Q: The target is bacterial 6-carboxy-5,6,7,8-tetrahydropterin synthase: MYELTIKRSFVAKHGLRHYQGGTEPIHEHEWHVWITITGTTLDQSGCLIDFVDLNTWFEQSIADWNGKILNEVPPFDDKTSSPSAENVAKVIYNRLSEVVPNTVVLRQIEVEEEPGCRAAYRGMD

The starting nanobody, numbered sequentially like the target, is: QVQLVESGGGLVQAEGSLRLSCLVSGDVSHVLAMGWYRQAPGKQREFVARIVFNGYIDYADSVRGRFTISKDNSKKTLYLQMGSLQPEDTAVYYCRLLASSTYWGQGTQVTVSS

Folding the sequences together gives this model.
Amino acid sequence: MYELTIKRSFVAKHGLRHYQGGTEPIHEHEWHVWITITGTTLDQSGCLIDFVDLNTWFEQSIADWNGKILNEVPPFDDKTSSPSAENVAKVIYNRLSEVVPNTVVLRQIEVEEEPGCRAAYRGMD
Amino acid sequence: QVQLVESGGGLVQAEGSLRLSCLVSGDVSHVLAMGWYRQAPGKQREFVARIVFNGYIDYADSVRGRFTISKDNSKKTLYLQMGSLQPEDTAVYYCRLLASSTYWGQGTQVTVSS
């Protein structure tokens, strides 16, 4: 069983909903994202997955968020949905798990919006 | 307003065939994947097949070789050709569209008699 992790980032603004009596003021982060993939089969170059493809799948999965205010784009434009690091990780996981090939398993998405504070989502076990 | 409407379900004998259709209405941006899921009574909804935005197609092991997913962009329609049907394929089949939001159809019943 092989495991690999890549790190990507994107820039987006957000404000937590239902925080201290309301939505916090909108502010910007550079969101750091760690993507962990597992699998047993390597390609002819000895790679579990082509990093160019994985980067493309990730970038497409968040293209509607890049440079945006998360509170104003799906799925966080729903006022019952708060764009917390936990929920951002979960949405990325659900999107990316549907685009990676079935020869690998998306094990985890981890995001960091504040330095040193990470939230991870591993899907349903 | 985005809607997915499945059709083509019904009753069929084992080893028979059915073709499901899913019509997408409304404007959808940022499509990542389209696919089929199914849910048998008392079981959790399970993945059947999908087409990813880059053309990659994926099947559940239980249907690989028997089912074929396809789409017609001009008709905004997703298809599932189901062959060699078995009683275990009996379920409500749901169309799914993954975009900026996730959309589901209402489902269409497929019943395979032995």

A: All structures and outcomes here are computed predictions, with no measurements behind them.

Q: What happens with H30G and Y56R in the binder?

A: His30 in CDR1 lies against target Gln60, Ala63 and Asp64, hydrogen-bonding to the Gln60 backbone, while Tyr56 in CDR2 rests on target Pro101. The variant ranks lower than the start and is dropped. Arg56 keeps the Pro101 contact and bonds to the backbone of target Val99 and Val100, but Gly30 only grazes the surface. Lost packing at position 30 may be the cost, though neither mutation is isolated.

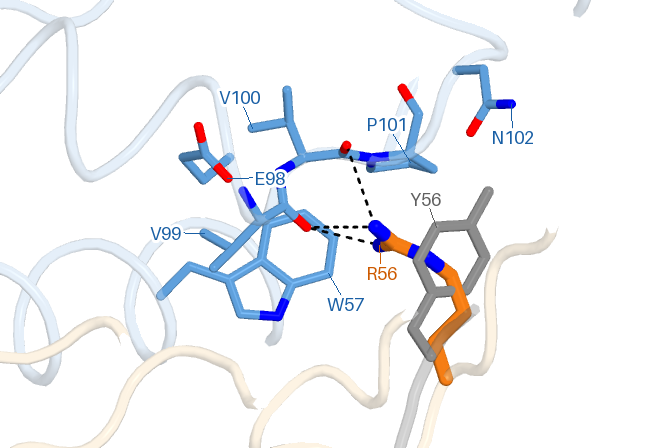
Y56R near target Val99, Val100 and Pro101, with the old side chain gray, the new one orange and target residues blue. These views use one predicted model apiece and draw its polar contacts as dashes; the description keeps to bonds found in a majority of the models.

Q: What about F53Y, L98T and S100R?

A: Phe53 touches target Trp57, Gln60 and Val99, and Leu98 meets target Glu98. Ser100 contacts target Pro74 and hydrogen-bonds to Asp64 and, through its backbone, Arg95. Predicted affinity falls steeply. No reliable complex emerges, so contacts cannot show which mutation is responsible.

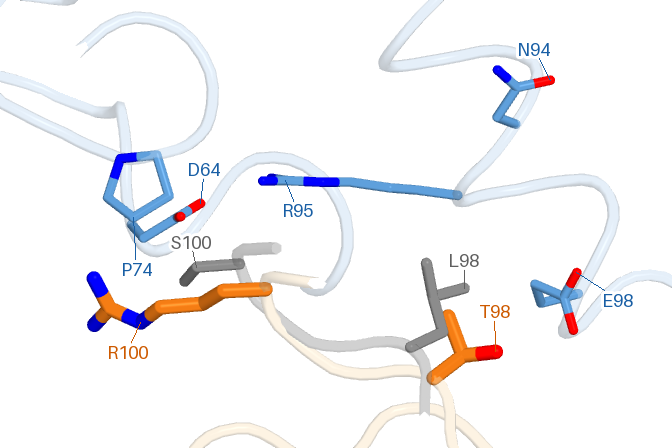
S100R and L98T with target Asp64, Pro74, Arg95 and Glu98.

Q: And A99L alone?

A: Ala99 in CDR3 just brushes target Arg95. The mutation is predicted to be severely damaging. The binder has no dependable placement, perhaps because the loop cannot accommodate a larger side chain here.

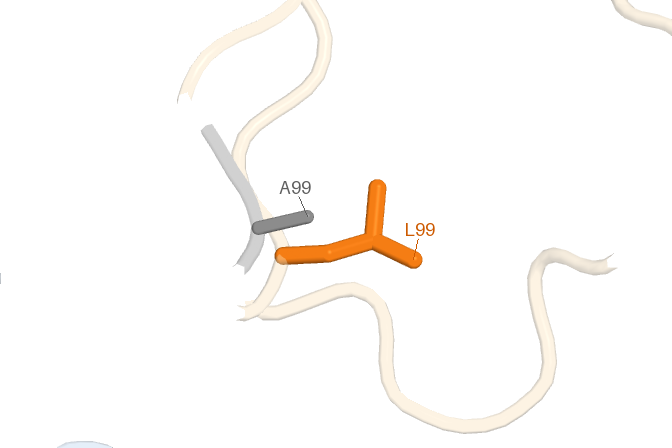
A99L, with no target residue near enough to draw.

Q: How do A33V, N54D and Y56R fare together?

A: Ala33 skims target Glu98, Asn54 skims target Trp57, and Tyr56 sits on Pro101. This variant ranks higher and becomes the incumbent. Val33 packs against Glu98, Asp54 hydrogen-bonds to Trp57, and Arg56 bonds to the backbone of target Val99 and Val100. Arginine suits the free carbonyls at a helix end, but any of the three could contribute.

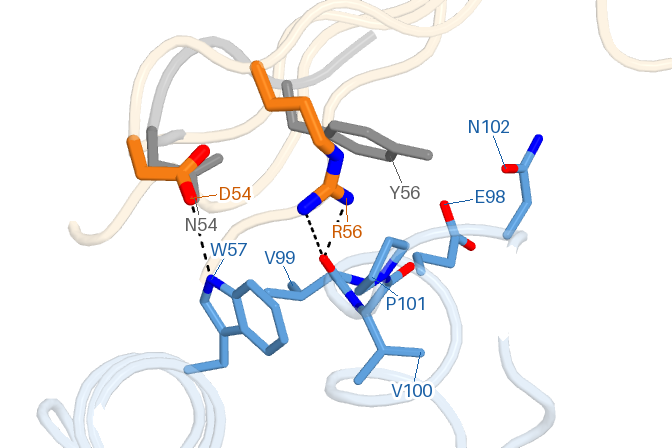
Y56R and N54D beside target Trp57, Val99, Val100 and Pro101.

Q: What do L32Q and L98F do to that incumbent?

A: Leu32 nestles against target Gln60, Ser61 and Arg95, and Leu98 against target Glu98. The pair ranks lower. Phe98 adds contact with Arg95, but Gln32 engages its neighbors only faintly, and binder His30 loses Gln60. A polar amide may be a poor replacement for leucine between these target helices.

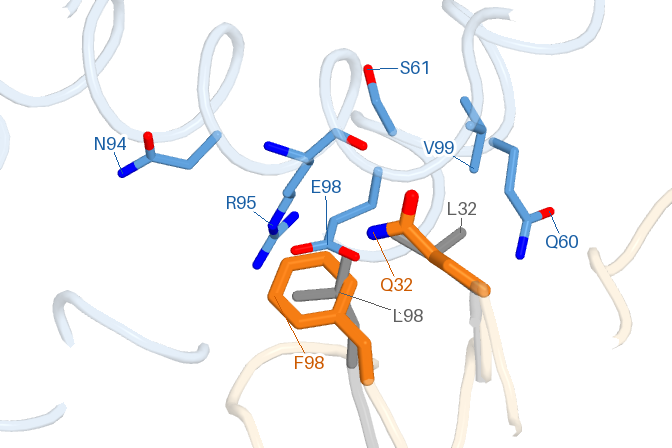
L32Q and L98F among target Gln60, Ser61, Arg95 and Glu98.

Q: What if D54N restores the original asparagine?

A: Asp54 hydrogen-bonds to target Trp57. The reversal is predicted to be tolerated, with little change in rank, and the incumbent keeps Asp54. Asn54 loses the bond, which suggests that it matters little and that the earlier gain owes more to A33V, Y56R or both.

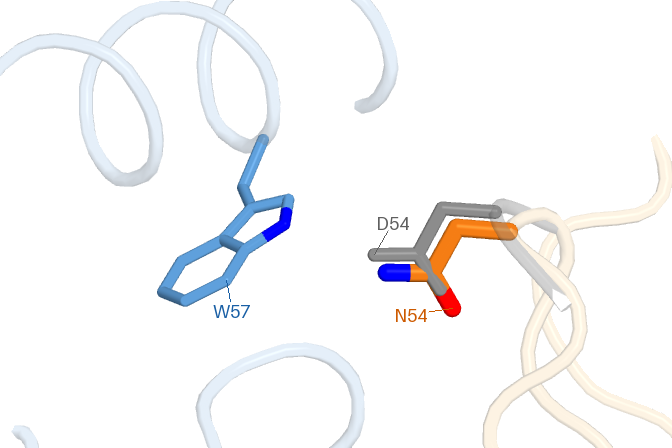
D54N next to target Trp57.

Q: And L98F by itself?

A: Leu98 leans on target Glu98. Predicted affinity rises, and Phe98 is carried forward. The ring spans target Arg95 and Glu98, probably covering their aliphatic stems better than leucine. Elsewhere, binder Arg56 trades Pro101 for Trp57, and His30 again loses Gln60. This points to L32Q as the liability in the earlier pair.

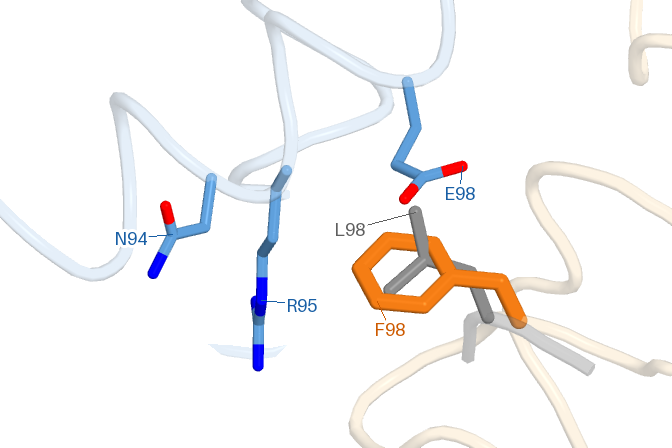
L98F with target Asn94, Arg95 and Glu98.

Q: How does L32V compare?

A: In the incumbent, Leu32 touches target Gln60, Ser61, Arg95 and Val99. The variant ranks far lower. It yields no trustworthy binding geometry. Valine is also hydrophobic, but shorter and branched nearer the backbone, so leucine's reach and shape probably matter.

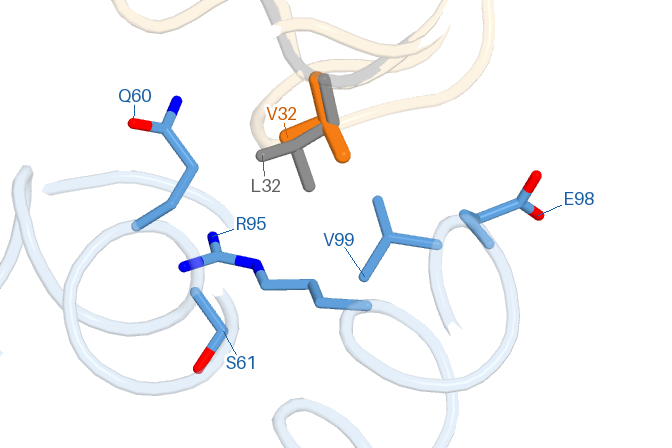
L32V amid target Gln60, Ser61, Arg95 and Val99.

Q: What about L32K with D54A?

A: Leu32 bridges the same two target helices, and Asp54 bonds to target Trp57. Together the mutations are predicted to be highly damaging, leaving the binder's position unresolved. Since the Trp57 bond appears dispensable, a charge in leucine's packed site is the likelier cause, though it is not isolated.

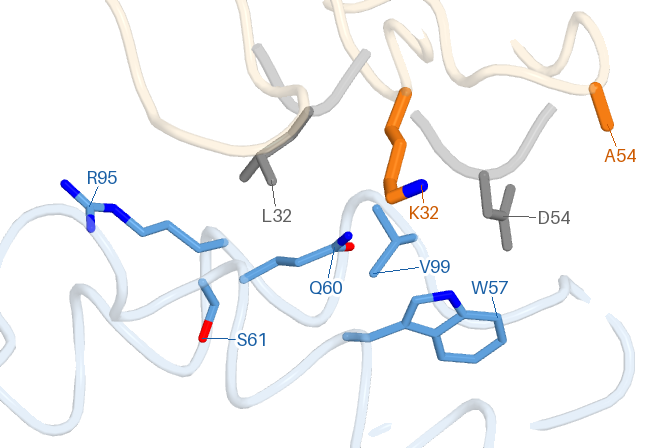
L32K and D54A near target Trp57, Gln60, Ser61 and Arg95.

Q: What does H30L do?

A: His30 now contacts target Ala63 and Asp64. The rank is about the same, so histidine stays. Leu30 keeps both contacts and adds target Arg95. Taken with the glycine variant, this suggests that some bulk matters here more than histidine's particular chemistry.

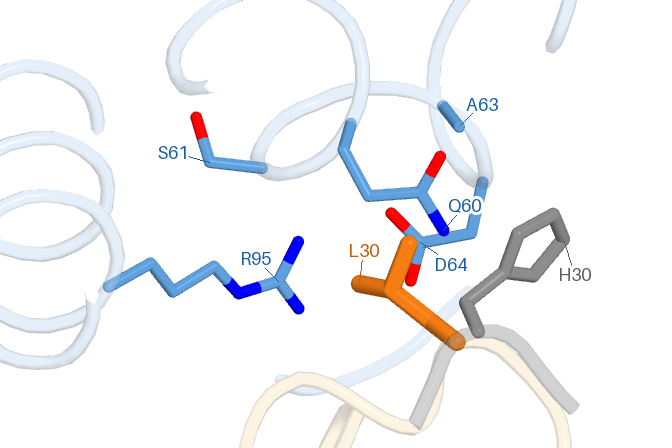
H30L alongside target Ala63, Asp64 and Arg95.

Q: And F98P?

A: Binder Phe98 covers target Arg95 and Glu98. Predicted affinity falls sharply, and no convincing complex forms. Proline removes the aromatic surface and constrains the backbone, either of which could unsettle CDR3.

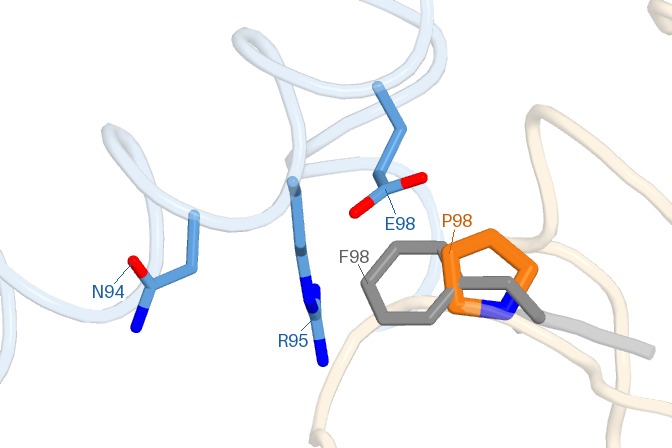
F98P with target Asn94, Arg95 and Glu98.

Q: What comes of L32H, R56V and S100L?

A: Leu32 sits between the target helices, Arg56 touches target Trp57 and bonds to the Val99 backbone, and Ser100 meets target Pro74. The combination ranks much lower. Its contacts are too uncertain to read. Losing Leu32 is a plausible cause, but the other mutations may add to it.

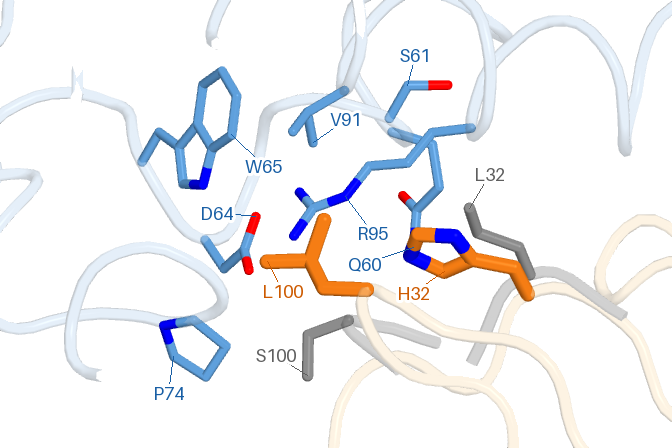
L32H and S100L laid onto the incumbent's pose, near target Gln60, Asp64, Pro74 and Arg95.

Q: How about F53S?

A: Phe53 spreads across target Thr56, Trp57, Gln60 and Val99. The mutation is predicted to be very damaging. Ser53 hydrogen-bonds to Gln60, and binder His30 regains its bond to that residue's backbone, but the ring's packing is gone. These polar contacts apparently cannot replace a broad hydrophobic surface.

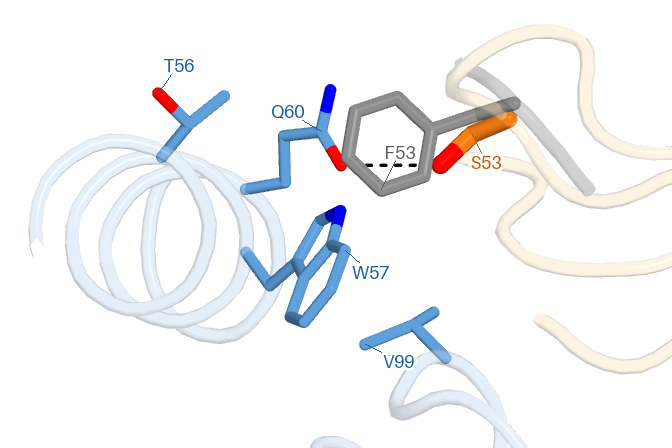
F53S facing target Thr56, Trp57, Gln60 and Val99.

Q: And L32G, F53W and R56N together?

A: Leu32 and Phe53 share target Gln60 and Val99, while Arg56 engages Trp57 and the Val99 backbone. Predicted affinity falls a long way, without a credible docked arrangement. Glycine could leave a cavity and asparagine may lack reach, so this says little about tryptophan itself.

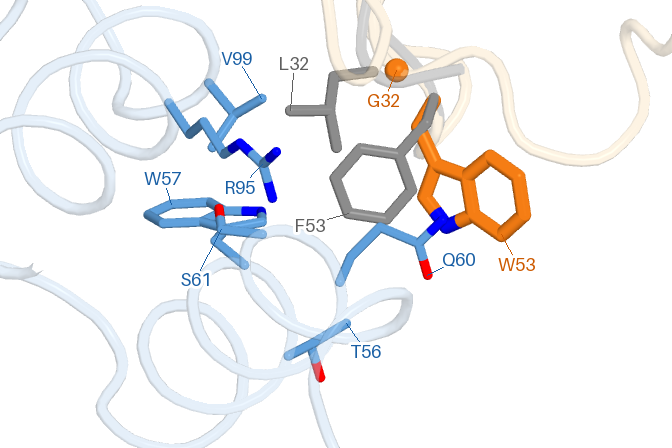
F53W and L32G laid onto the incumbent's pose, near target Trp57, Gln60, Arg95 and Val99.

Q: What happens with S101R and T102D?

A: Neither Ser101 nor Thr102 in CDR3 touches the target consistently. The variant ranks higher, and both mutations join the incumbent. Arg101 lies against target Pro74 and forms a salt bridge with Asp77, while the backbone of binder Ser100 again bonds to target Arg95. Asp102 makes no lasting contact, so arginine probably drives the gain by extending the interface, although the two are not separated.

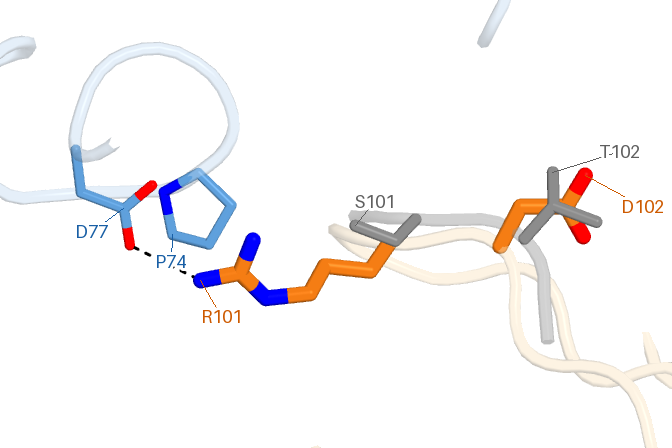
S101R and T102D with target Pro74 and Asp77.

Q: What about R96F?

A: Binder Arg96 forms a salt bridge with target Glu98. Replacing it is predicted to be strongly damaging. Phe96 hardly reaches Glu98, binder Leu32 loses target Val99, and Arg56 loses target Trp57. The glutamate seems to need a positive partner, which a neutral ring cannot supply.

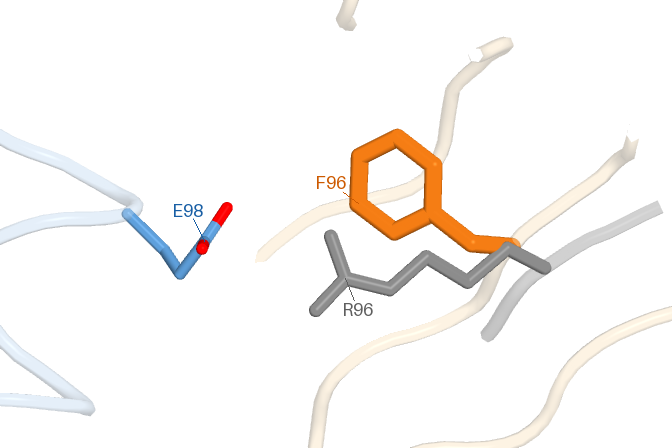
R96F opposite target Glu98.

Q: How do R56Y and F98K fare?

A: Arg56 contacts target Trp57 and the Val99 backbone, and Phe98 covers target Arg95 and Glu98. This variant ranks far lower. Tyr56 rests on target Pro101 and bonds to Asn102, and binder Arg50 and Asp58 gain hydrogen bonds too, but Lys98 only grazes Arg95. Lost ring packing and neighboring positive charges may outweigh those bonds, and losing Arg56 may also hurt.

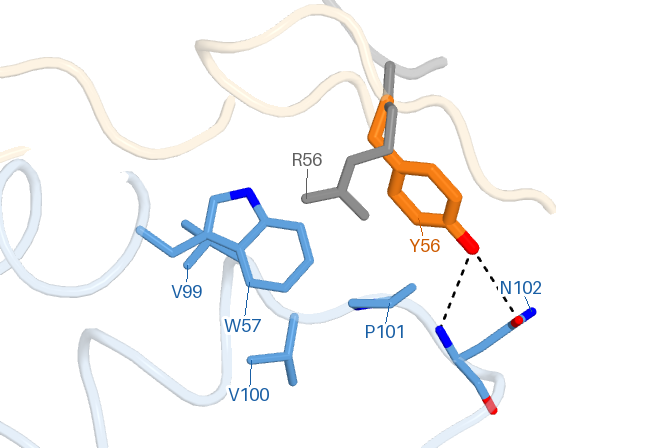
R56Y near target Trp57, Val99, Pro101 and Asn102.

Q: And R56A with R101Y?

A: Arg56 has those same partners, while Arg101 touches target Pro74 and pairs with Asp77. There is a large fall in predicted affinity. Ala56 has no stable contact, and binder Leu32 loses target Val99. Tyr101 keeps Pro74 but replaces the salt bridge with a hydrogen bond. Losing either arginine, or both, could explain the result.

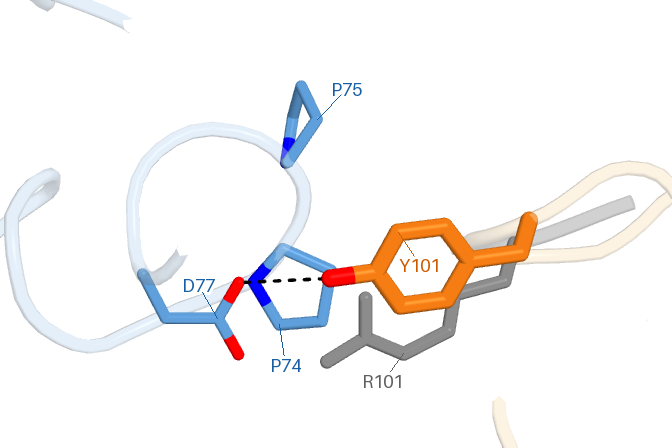
R101Y beside target Pro74, Pro75 and Asp77.

Q: Which design ranks highest overall?

A: The one carrying A33V, N54D, Y56R, L98F, S101R and T102D, which ranks far above the start and has a confidently predicted interface: QVQLVESGGGLVQAEGSLRLSCLVSGDVSHVLVMGWYRQAPGKQREFVARIVFDGRIDYADSVRGRFTISKDNSKKTLYLQMGSLQPEDTAVYYCRLFASRDYWGQGTQVTVSS

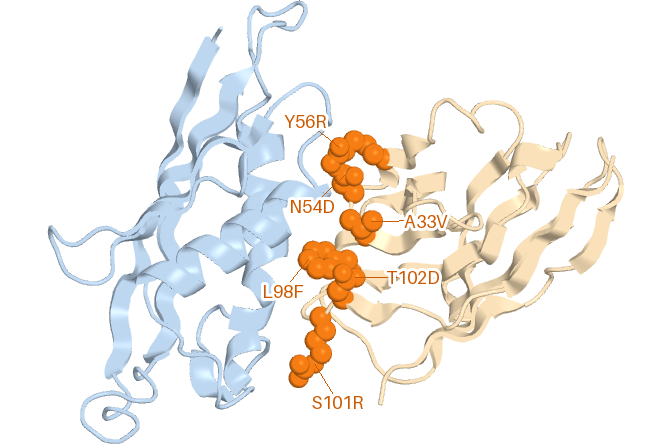
The final complex, with the target pale blue, the binder pale orange and side chains that differ from the start as orange spheres.

Q: What does this target want from a binder?

A: The predictions favor hydrophobic packing across its helices: binder Leu32 against target Gln60, Ser61, Arg95 and Val99, Phe53 over the patch around target Trp57, and Phe98 across target Arg95 and Glu98. Around these they favor binder arginines, most clearly Arg96 paired with Glu98. Arg56 at the target's Val99 backbone and Arg101 at its Asp77 also look advantageous, though that evidence comes from combined mutations.

Binder position 30 accepts histidine or leucine, and position 54 aspartate or asparagine. The predictions argue against shorter or polar side chains at 32, losing the ring at 53 or the charge at 96, proline and probably lysine at 98, and leucine at 99. Extra hydrogen bonds do not appear to make up for lost aromatic packing.